# Side-chain changes at the interface between a minibinder and a predicted thioesterase

The minibinder covered a surface built around two tryptophans, bordered by an arginine-bearing strand and a histidine-bearing loop, on a predicted thioesterase from Betaproteobacteria. All structures were modelled, and every statement about binding is a prediction drawn from them rather than a measurement.

Target sequence: MNSGTTAQRHGTAPMDTTDPVAFGRFLGRRAIHRHWLSERVRWSDTDHLGHVNNLSITNYCEIGRTAMLQPFLEPGAPLRALFLVARMATNFHGEVHWPATVDVGTSILEFGTSSCRIVHGVFVGERCVATADSVIVHIDEAARTPQPVPETVRARLSAYLLDR

Starting binder sequence: QTLDEALAPYTLESLEEDFPSALPHFGGLIAETRENGTPEQLAEALRSFARQARAFAKAFRKVYEREQQ

Modelled complex:
């Protein structure tokens, strides 16, 4: 199709999401993320070794994603849109001990027709302790089948697109 | 992250809410380690709980003193 691949190789190239090391380093940069939530670590989030367990860290990512999508989920929301998680992957880069405050960065990597690829970085101060990559799918609420993301919803969510 | 930075969003109320949920959680973890782990793993789990309980007590006092000011 378009020969624009040369221009994309010169510093404007899309992030290579197939290289888990490079992708993890990119997602671990605090400055790239567009939506932020701070979460208090609960004492019961820790395991018997005193570390925040992996499920709790994944849950902080879900809380951040839900906060970003909240305007579409409220009863009576003018732009109601339902999303279900189709895939989720979390990479763990460091341990967290109680007490702690974690900052969850949430951003949109890309839109598909009916889907949205959402990424996270989880931070304690400047230290990235986890990164995540997920796909959510827009569905018809009654039929529970995939539907294209409405342009009005996509436009509002575009505020959270990663700066390319 | 300093302890003061970590505790910034904590209140006495949030710490009091954390405590009742934490005891069954750690009790379950200790029981599971006793049933399925080695004696060394159980000893470590008990020491870890003791360290965490001391950390909680320190956090509580620090937030309490902050709220008294």

The binder had 69 residues and three helices. Helix 1 and the following loop lay against target P99, A100 and T101, while helices 2 and 3 covered target R40, W43, H48 and W98. Below, residues belong to the binder unless marked as the target's.

## 1. A6D/A59K

Computed binding went down with A6D/A59K. The alanines had rested against target A100 and W98, respectively, and the mutant could not be placed reliably. Charged groups may be costly to bury at these largely nonpolar sites.

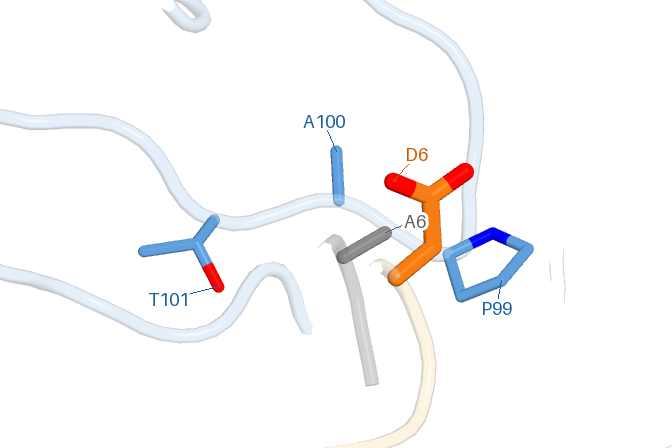
A6D near target P99, A100 and T101, with the old side chain gray, the new one orange and target residues blue. Each close-up shows one of several predicted models, with close polar atoms joined by dashes; the description keeps to bonds found in a majority of the models.

## 2. Q1H/P9R/Y10E/F56E

The Q1H/P9R/Y10E/F56E mutant was a poorer predicted binder than the starting design, and its position was uncertain. Y10 and F56 had both contacted target W98, with Y10 also hydrogen-bonding to the backbone of target V41 and A100. Exchanging two rings for carboxylates plausibly removed useful packing, although no mutation was isolated.

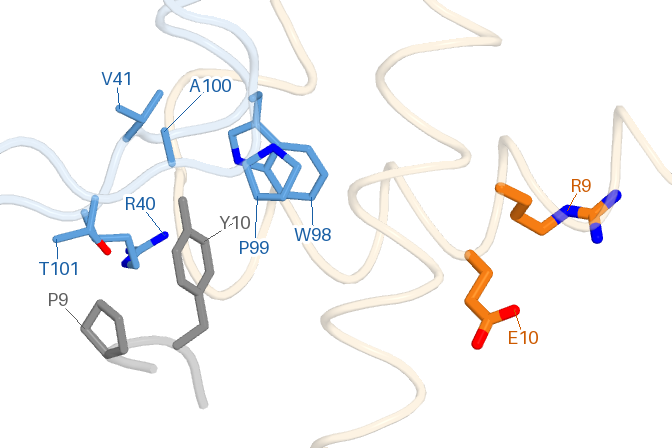
Y10E and P9R, overlaid on the earlier pose, near target R40, W98 and T101.

## 3. P9L/S14T

Predicted affinity increased with P9L/S14T, which became the working design. Proline had touched only target T101, whereas leucine also reached target S38 and E39. T14 kept the contact with target R40, and A6 gained a backbone-to-backbone hydrogen bond with target T101. Wider coverage of the strands probably contributed.

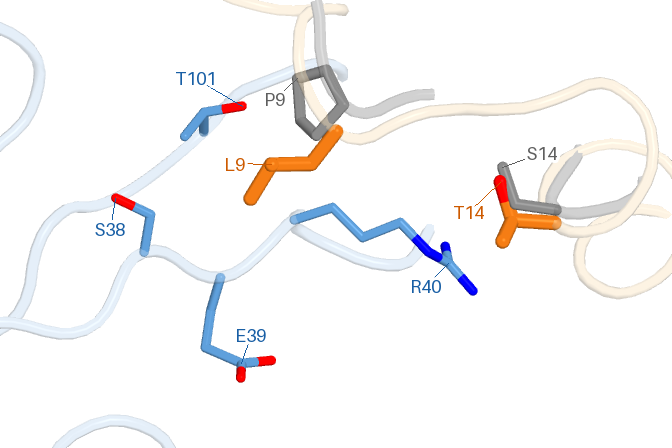
P9L and S14T beside target S38, E39, R40 and T101.

## 4. D18G

D18G was computed to be unfavorable and was discarded. The aspartate in helix 2 had formed a salt bridge with target R40, while glycine only grazed target W43. H25 also lost its hydrogen bonds to the target backbone. Both the missing charge pair and glycine's low helix propensity could account for the result.

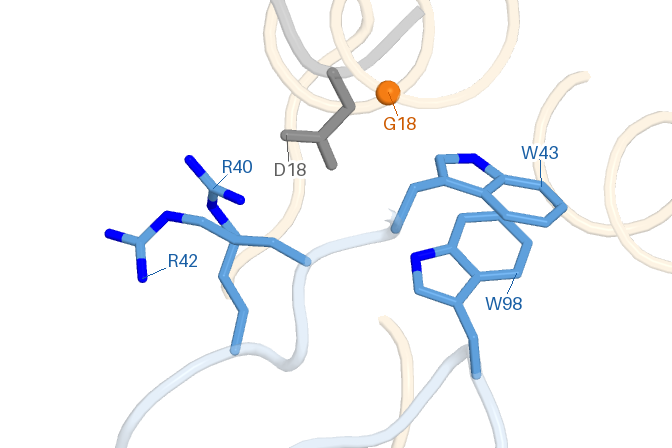
D18G near target R40, R42, W43 and W98.

## 5. A55W

A55W left computed binding about the same and was not retained. Like alanine, tryptophan at this helix 3 position made only marginal contact with target W98, so its bulk apparently added little packing.

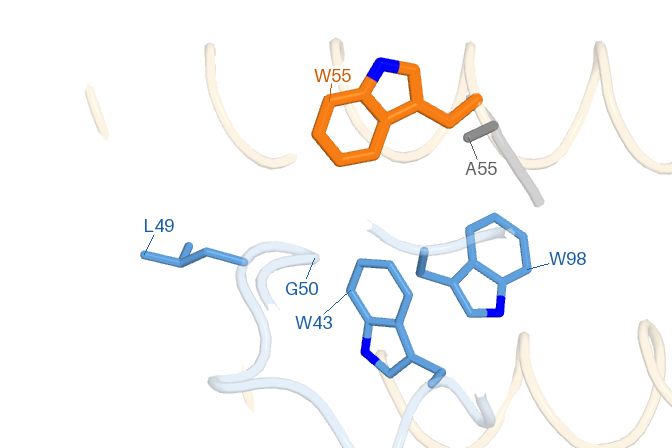
A55W with target W43, L49, G50 and W98.

## 6. E44D/F56Y/A59F

With E44D/F56Y/A59F, predicted affinity was essentially unchanged, and the working design stood. D44 made no lasting contact, Y56 still met both target tryptophans, and F59 reached target P99 as well as W98. However, Y10 and L15 lost their packing against target W98, so gains and losses may have cancelled.

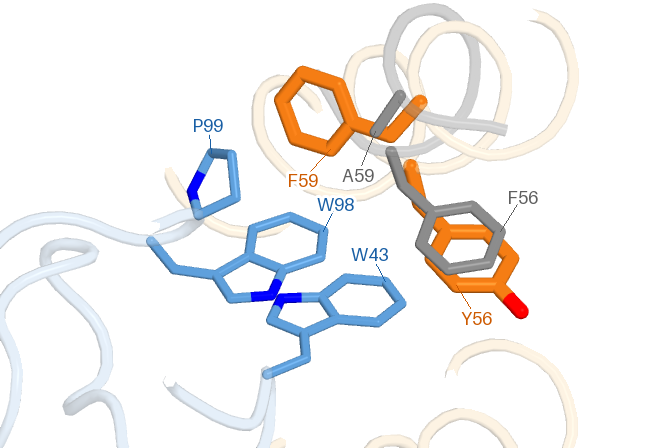
F56Y and A59F near target W43, W98 and P99.

## 7. A22F

The modelled interaction got stronger with A22F, which was carried forward. Both residues contacted target W43 from helix 2, but a phenyl ring presumably offered the indole more nonpolar surface than a methyl group. E17 also gained a salt bridge with target R40, and D18 gained contacts with target R42 and W43, although F19 lost its contact with the latter.

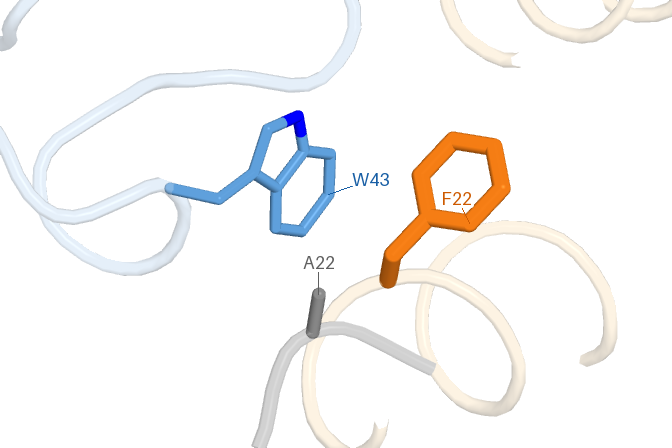
A22F beside target W43.

## 8. T11S/H25Y/A59S

T11S/H25Y/A59S gave a better predicted binder and became the working design. Y25 lay against target W43 and H48, as histidine had. Position 11 stayed off the interface, and S59 only brushed target W98 and P99. The larger ring at 25 may have fitted better, but the contacts did not single out a cause.

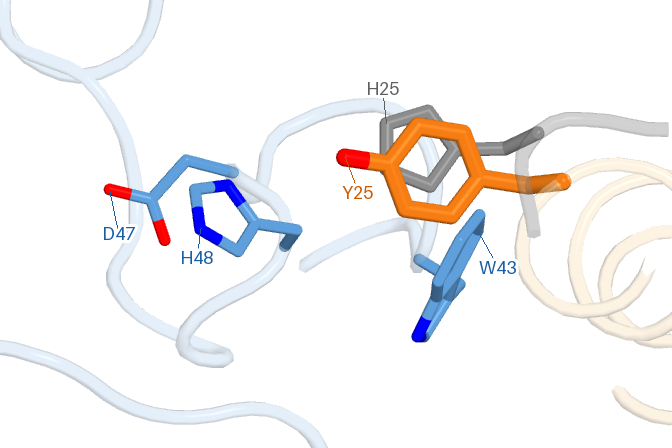
H25Y with target W43, D47 and H48.

## 9. S21D/L46K

Predicted affinity decreased sharply with S21D/L46K, and no dependable binding mode emerged. S21 had contacted target W43, whereas L46 in helix 3 had no persistent target contact. Replacing that leucine with a charge may have disturbed the binder's own packing.

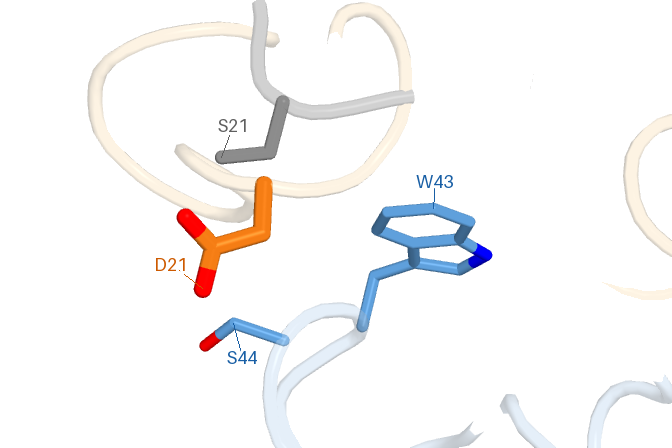
S21D, superimposed on the earlier pose, near target W43 and S44.

## 10. P20R/S21D/E32D/R51T

Computed binding went up sharply with P20R/S21D/E32D/R51T, and all four mutations were kept. D21 preserved the contact with target W43, positions 20 and 32 remained off the interface, and R51T removed a hydrogen bond to the backbone of target L49. These contacts did not explain the gain, though removing a proline may have stabilized helix 2. The presence of S21D here pointed to L46K as the likelier liability in mutant 9.

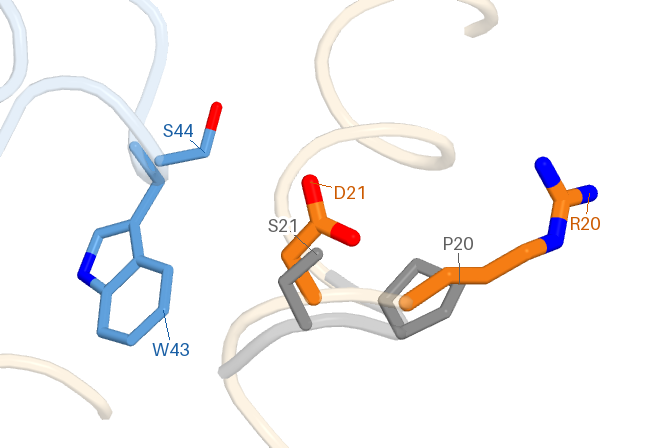
S21D and P20R with target W43 and S44.

## 11. Y10W/F26G/S48Y/F56V

The modelled interaction got much weaker with Y10W/F26G/S48Y/F56V, leaving the binder's placement unresolved. F26 and F56 had both pressed rings against target W43, while Y10 and S48 had hydrogen-bonded to the target backbone. Shrinking the first pair and enlarging the second probably spoiled the fit.

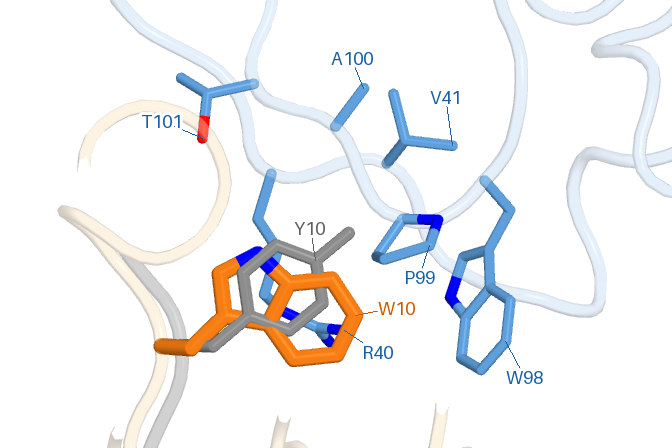
Y10W near target R40, V41, W98, P99 and A100.

## 12. L9P

The reversion L9P was computed to be unfavorable, so leucine stayed. Proline touched target R40 and T101 but no longer reached target S38 and E39, and A6 lost its backbone-to-backbone bond with target T101. This mirrored mutant 3 and supported a contribution from leucine itself.

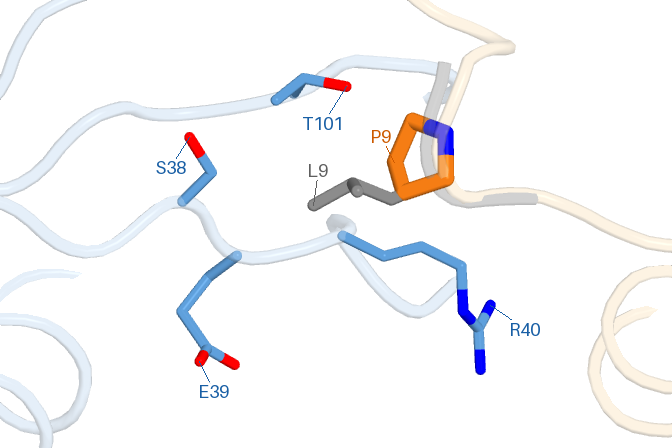
L9P beside target S38, E39, R40 and T101.

## 13. E5V/Y10F/Y25H/F56W

E5V/Y10F/Y25H/F56W was a poorer predicted binder than the working design. F10 kept tyrosine's packing but, lacking the hydroxyl, lost the hydrogen bonds to target V41 and A100. W56 contacted target W98 but not W43, while positions 5 and 25 kept their partners. The lost bonds were one plausible cause among several.

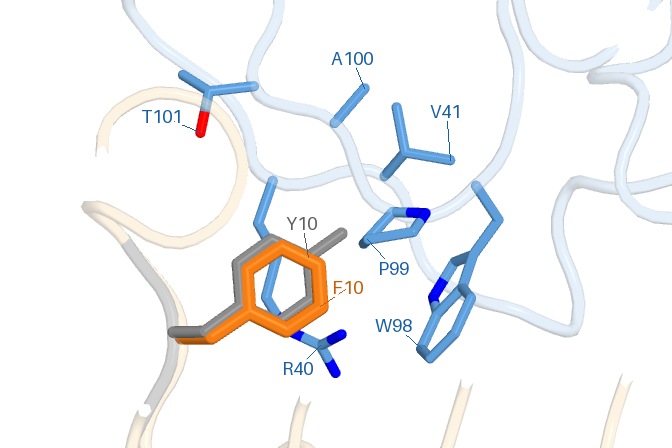
Y10F with target R40, V41, W98, P99 and A100.

## 14. E5V/F22W/F26A

Computed binding held roughly level with E5V/F22W/F26A, which was not adopted. A26 gave up the contacts with target W43 and H48, W22 remained against target W43, and the V5 backbone hydrogen-bonded to target T101. That bond or the larger ring at 22 may have offset the loss.

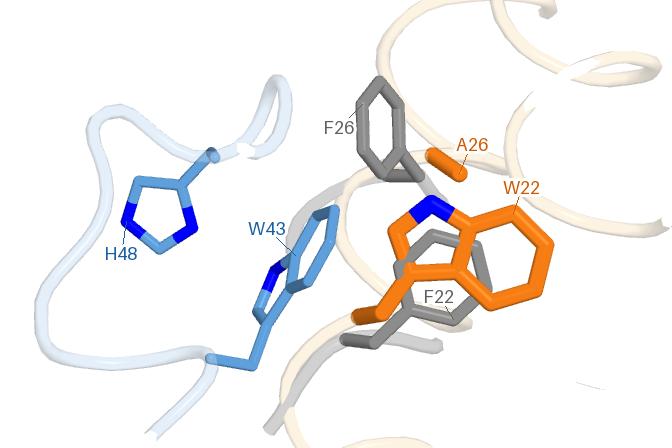
F22W and F26A near target W43 and H48.

## 15. Q1S/L15K/Q52E

With Q1S/L15K/Q52E, predicted affinity decreased greatly, and the complex could not be modelled with confidence. Q1 had contacted target T101 and V124, L15 had lain against target W98, and Q52 had hydrogen-bonded to target W43 and the target H48 backbone. Lysine may suit the nonpolar site poorly, and a glutamate carboxylate cannot donate hydrogen bonds as glutamine does.

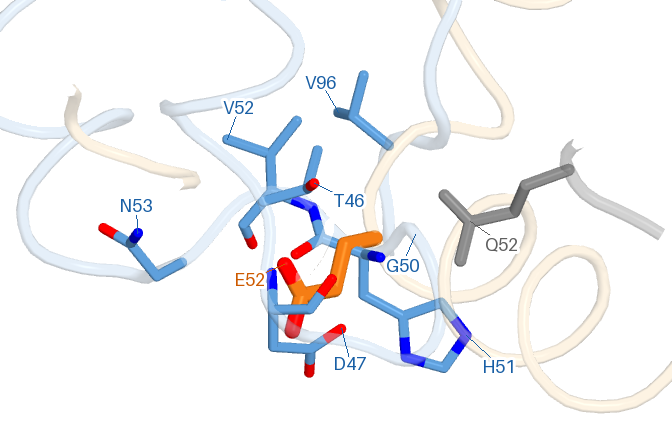
Q52E, overlaid on the earlier pose, near target T46, D47 and G50.

## 16. A6F/D18E/S48M/F56L

A6F/D18E/S48M/F56L was computed to be strongly unfavorable and had no well-defined placement. In the working design, D18 engaged target R40, R42, W43 and W98, an arrangement that a longer acid might not reproduce. Added bulk at 6 and 48, both close to the target, or loss of the ring at 56 could also have mattered.

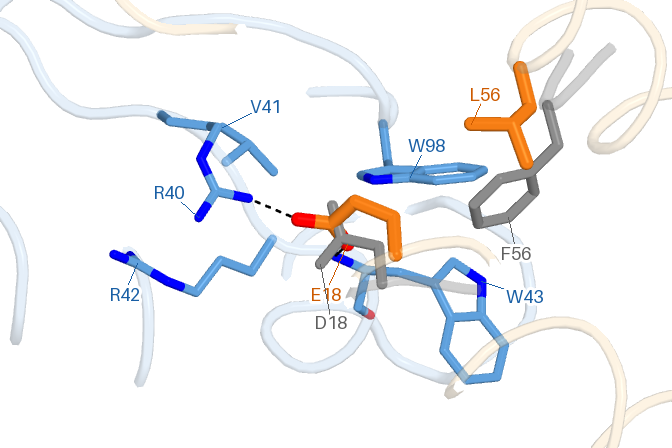
D18E and F56L with target R40, R42, W43 and W98.

## 17. L3E/E5K/A6P/D18Y

Computed binding went down steeply with L3E/E5K/A6P/D18Y, and the binding mode was again uncertain. L3 and E5 had been peripheral. Likelier causes were proline at 6, which could distort the backbone bonded to target T101, and tyrosine at 18, which cannot form a salt bridge with target R40.

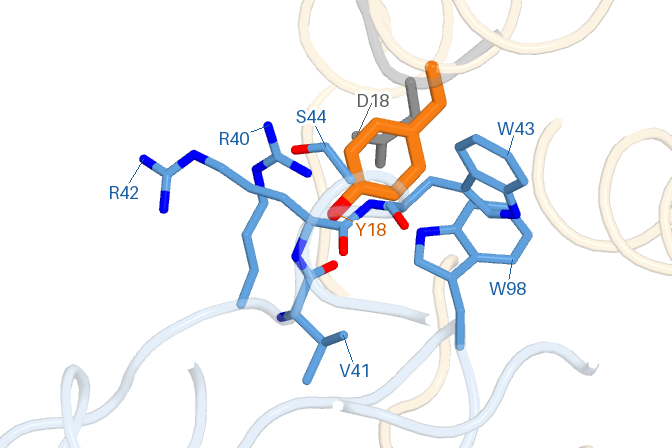
D18Y, superimposed on the earlier pose, near target R40, R42, W43 and W98.

## 18. L3F/F56Y/S59W

L3F/F56Y/S59W made a much poorer predicted binder. W59 settled against target W98 and P99, but Y10, L15 and A55 all lost their packing against that tryptophan. Y56 no longer met target W43, and F3 made no stable contact. As in mutant 6, a large residue at 59 alongside Y56 appeared to displace existing contacts, here at a net cost.

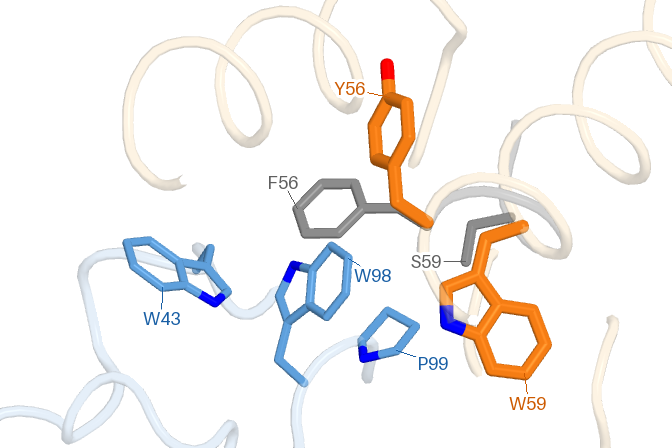
S59W and F56Y beside target W43, W98 and P99.

## 19. Q1H/L9Y/A55I

The modelled interaction got far weaker with Q1H/L9Y/A55I. H1 lacked the hydrogen bond to the target T101 backbone, Y9 missed target E39, and I55 still touched target W98. Farther away, D21 and Y25 lost their packing against target W43, and Q52 traded its hydrogen bond there for packing, suggesting that the binder had shifted.

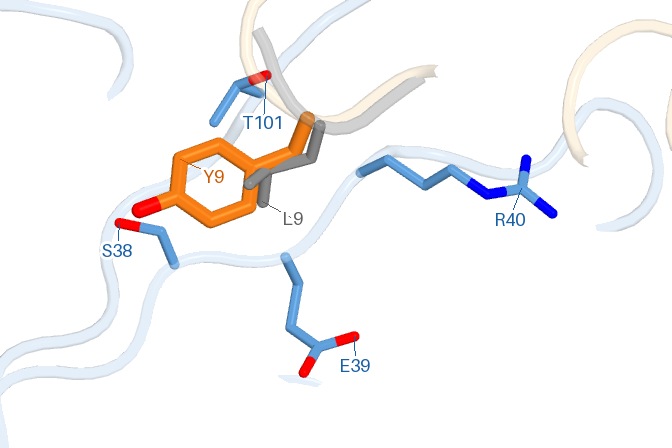
L9Y near target S38, E39, R40 and T101.

## The final design and what the target favors

Mutant 10 was the best design overall and a far better predicted binder than the start. It carried P9L/T11S/S14T/P20R/S21D/A22F/H25Y/E32D/R51T/A59S, and its interface was modelled with confidence.

Final binder sequence: QTLDEALALYSLETLEEDFRDFLPYFGGLIADTRENGTPEQLAEALRSFATQARAFAKSFRKVYEREQQ

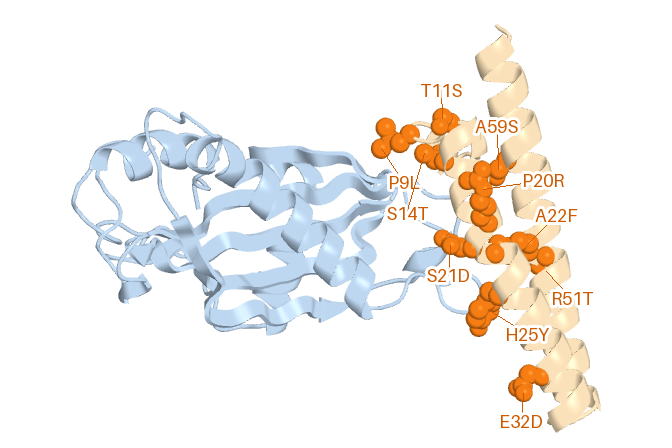
The final complex, with the target pale blue, the binder pale orange and side chains that differ from the start as orange spheres.

The predictions favored aromatic packing around target W43, most clearly from F22, accompanied by Y25, F26 and F56, although F26 was dispensable in one combination. Along the target strands, they favored leucine at 9 and aspartate at 18, the latter paired with target R40. Evidence from combined mutations also supported keeping leucine at 15 against target W98, a small residue at 6, and the side chains that hydrogen-bonded to the target backbone: Q1, Y10, S48 and Q52.

Combinations that put charges at nonpolar positions such as 6, 15, 46 and 56, or removed the ring at 56, were computed to be unfavorable. Mutants with extra bulk at 55 or 59 brought no predicted gain, suggesting that small side chains suffice there and leave room for the other residues that meet target W98.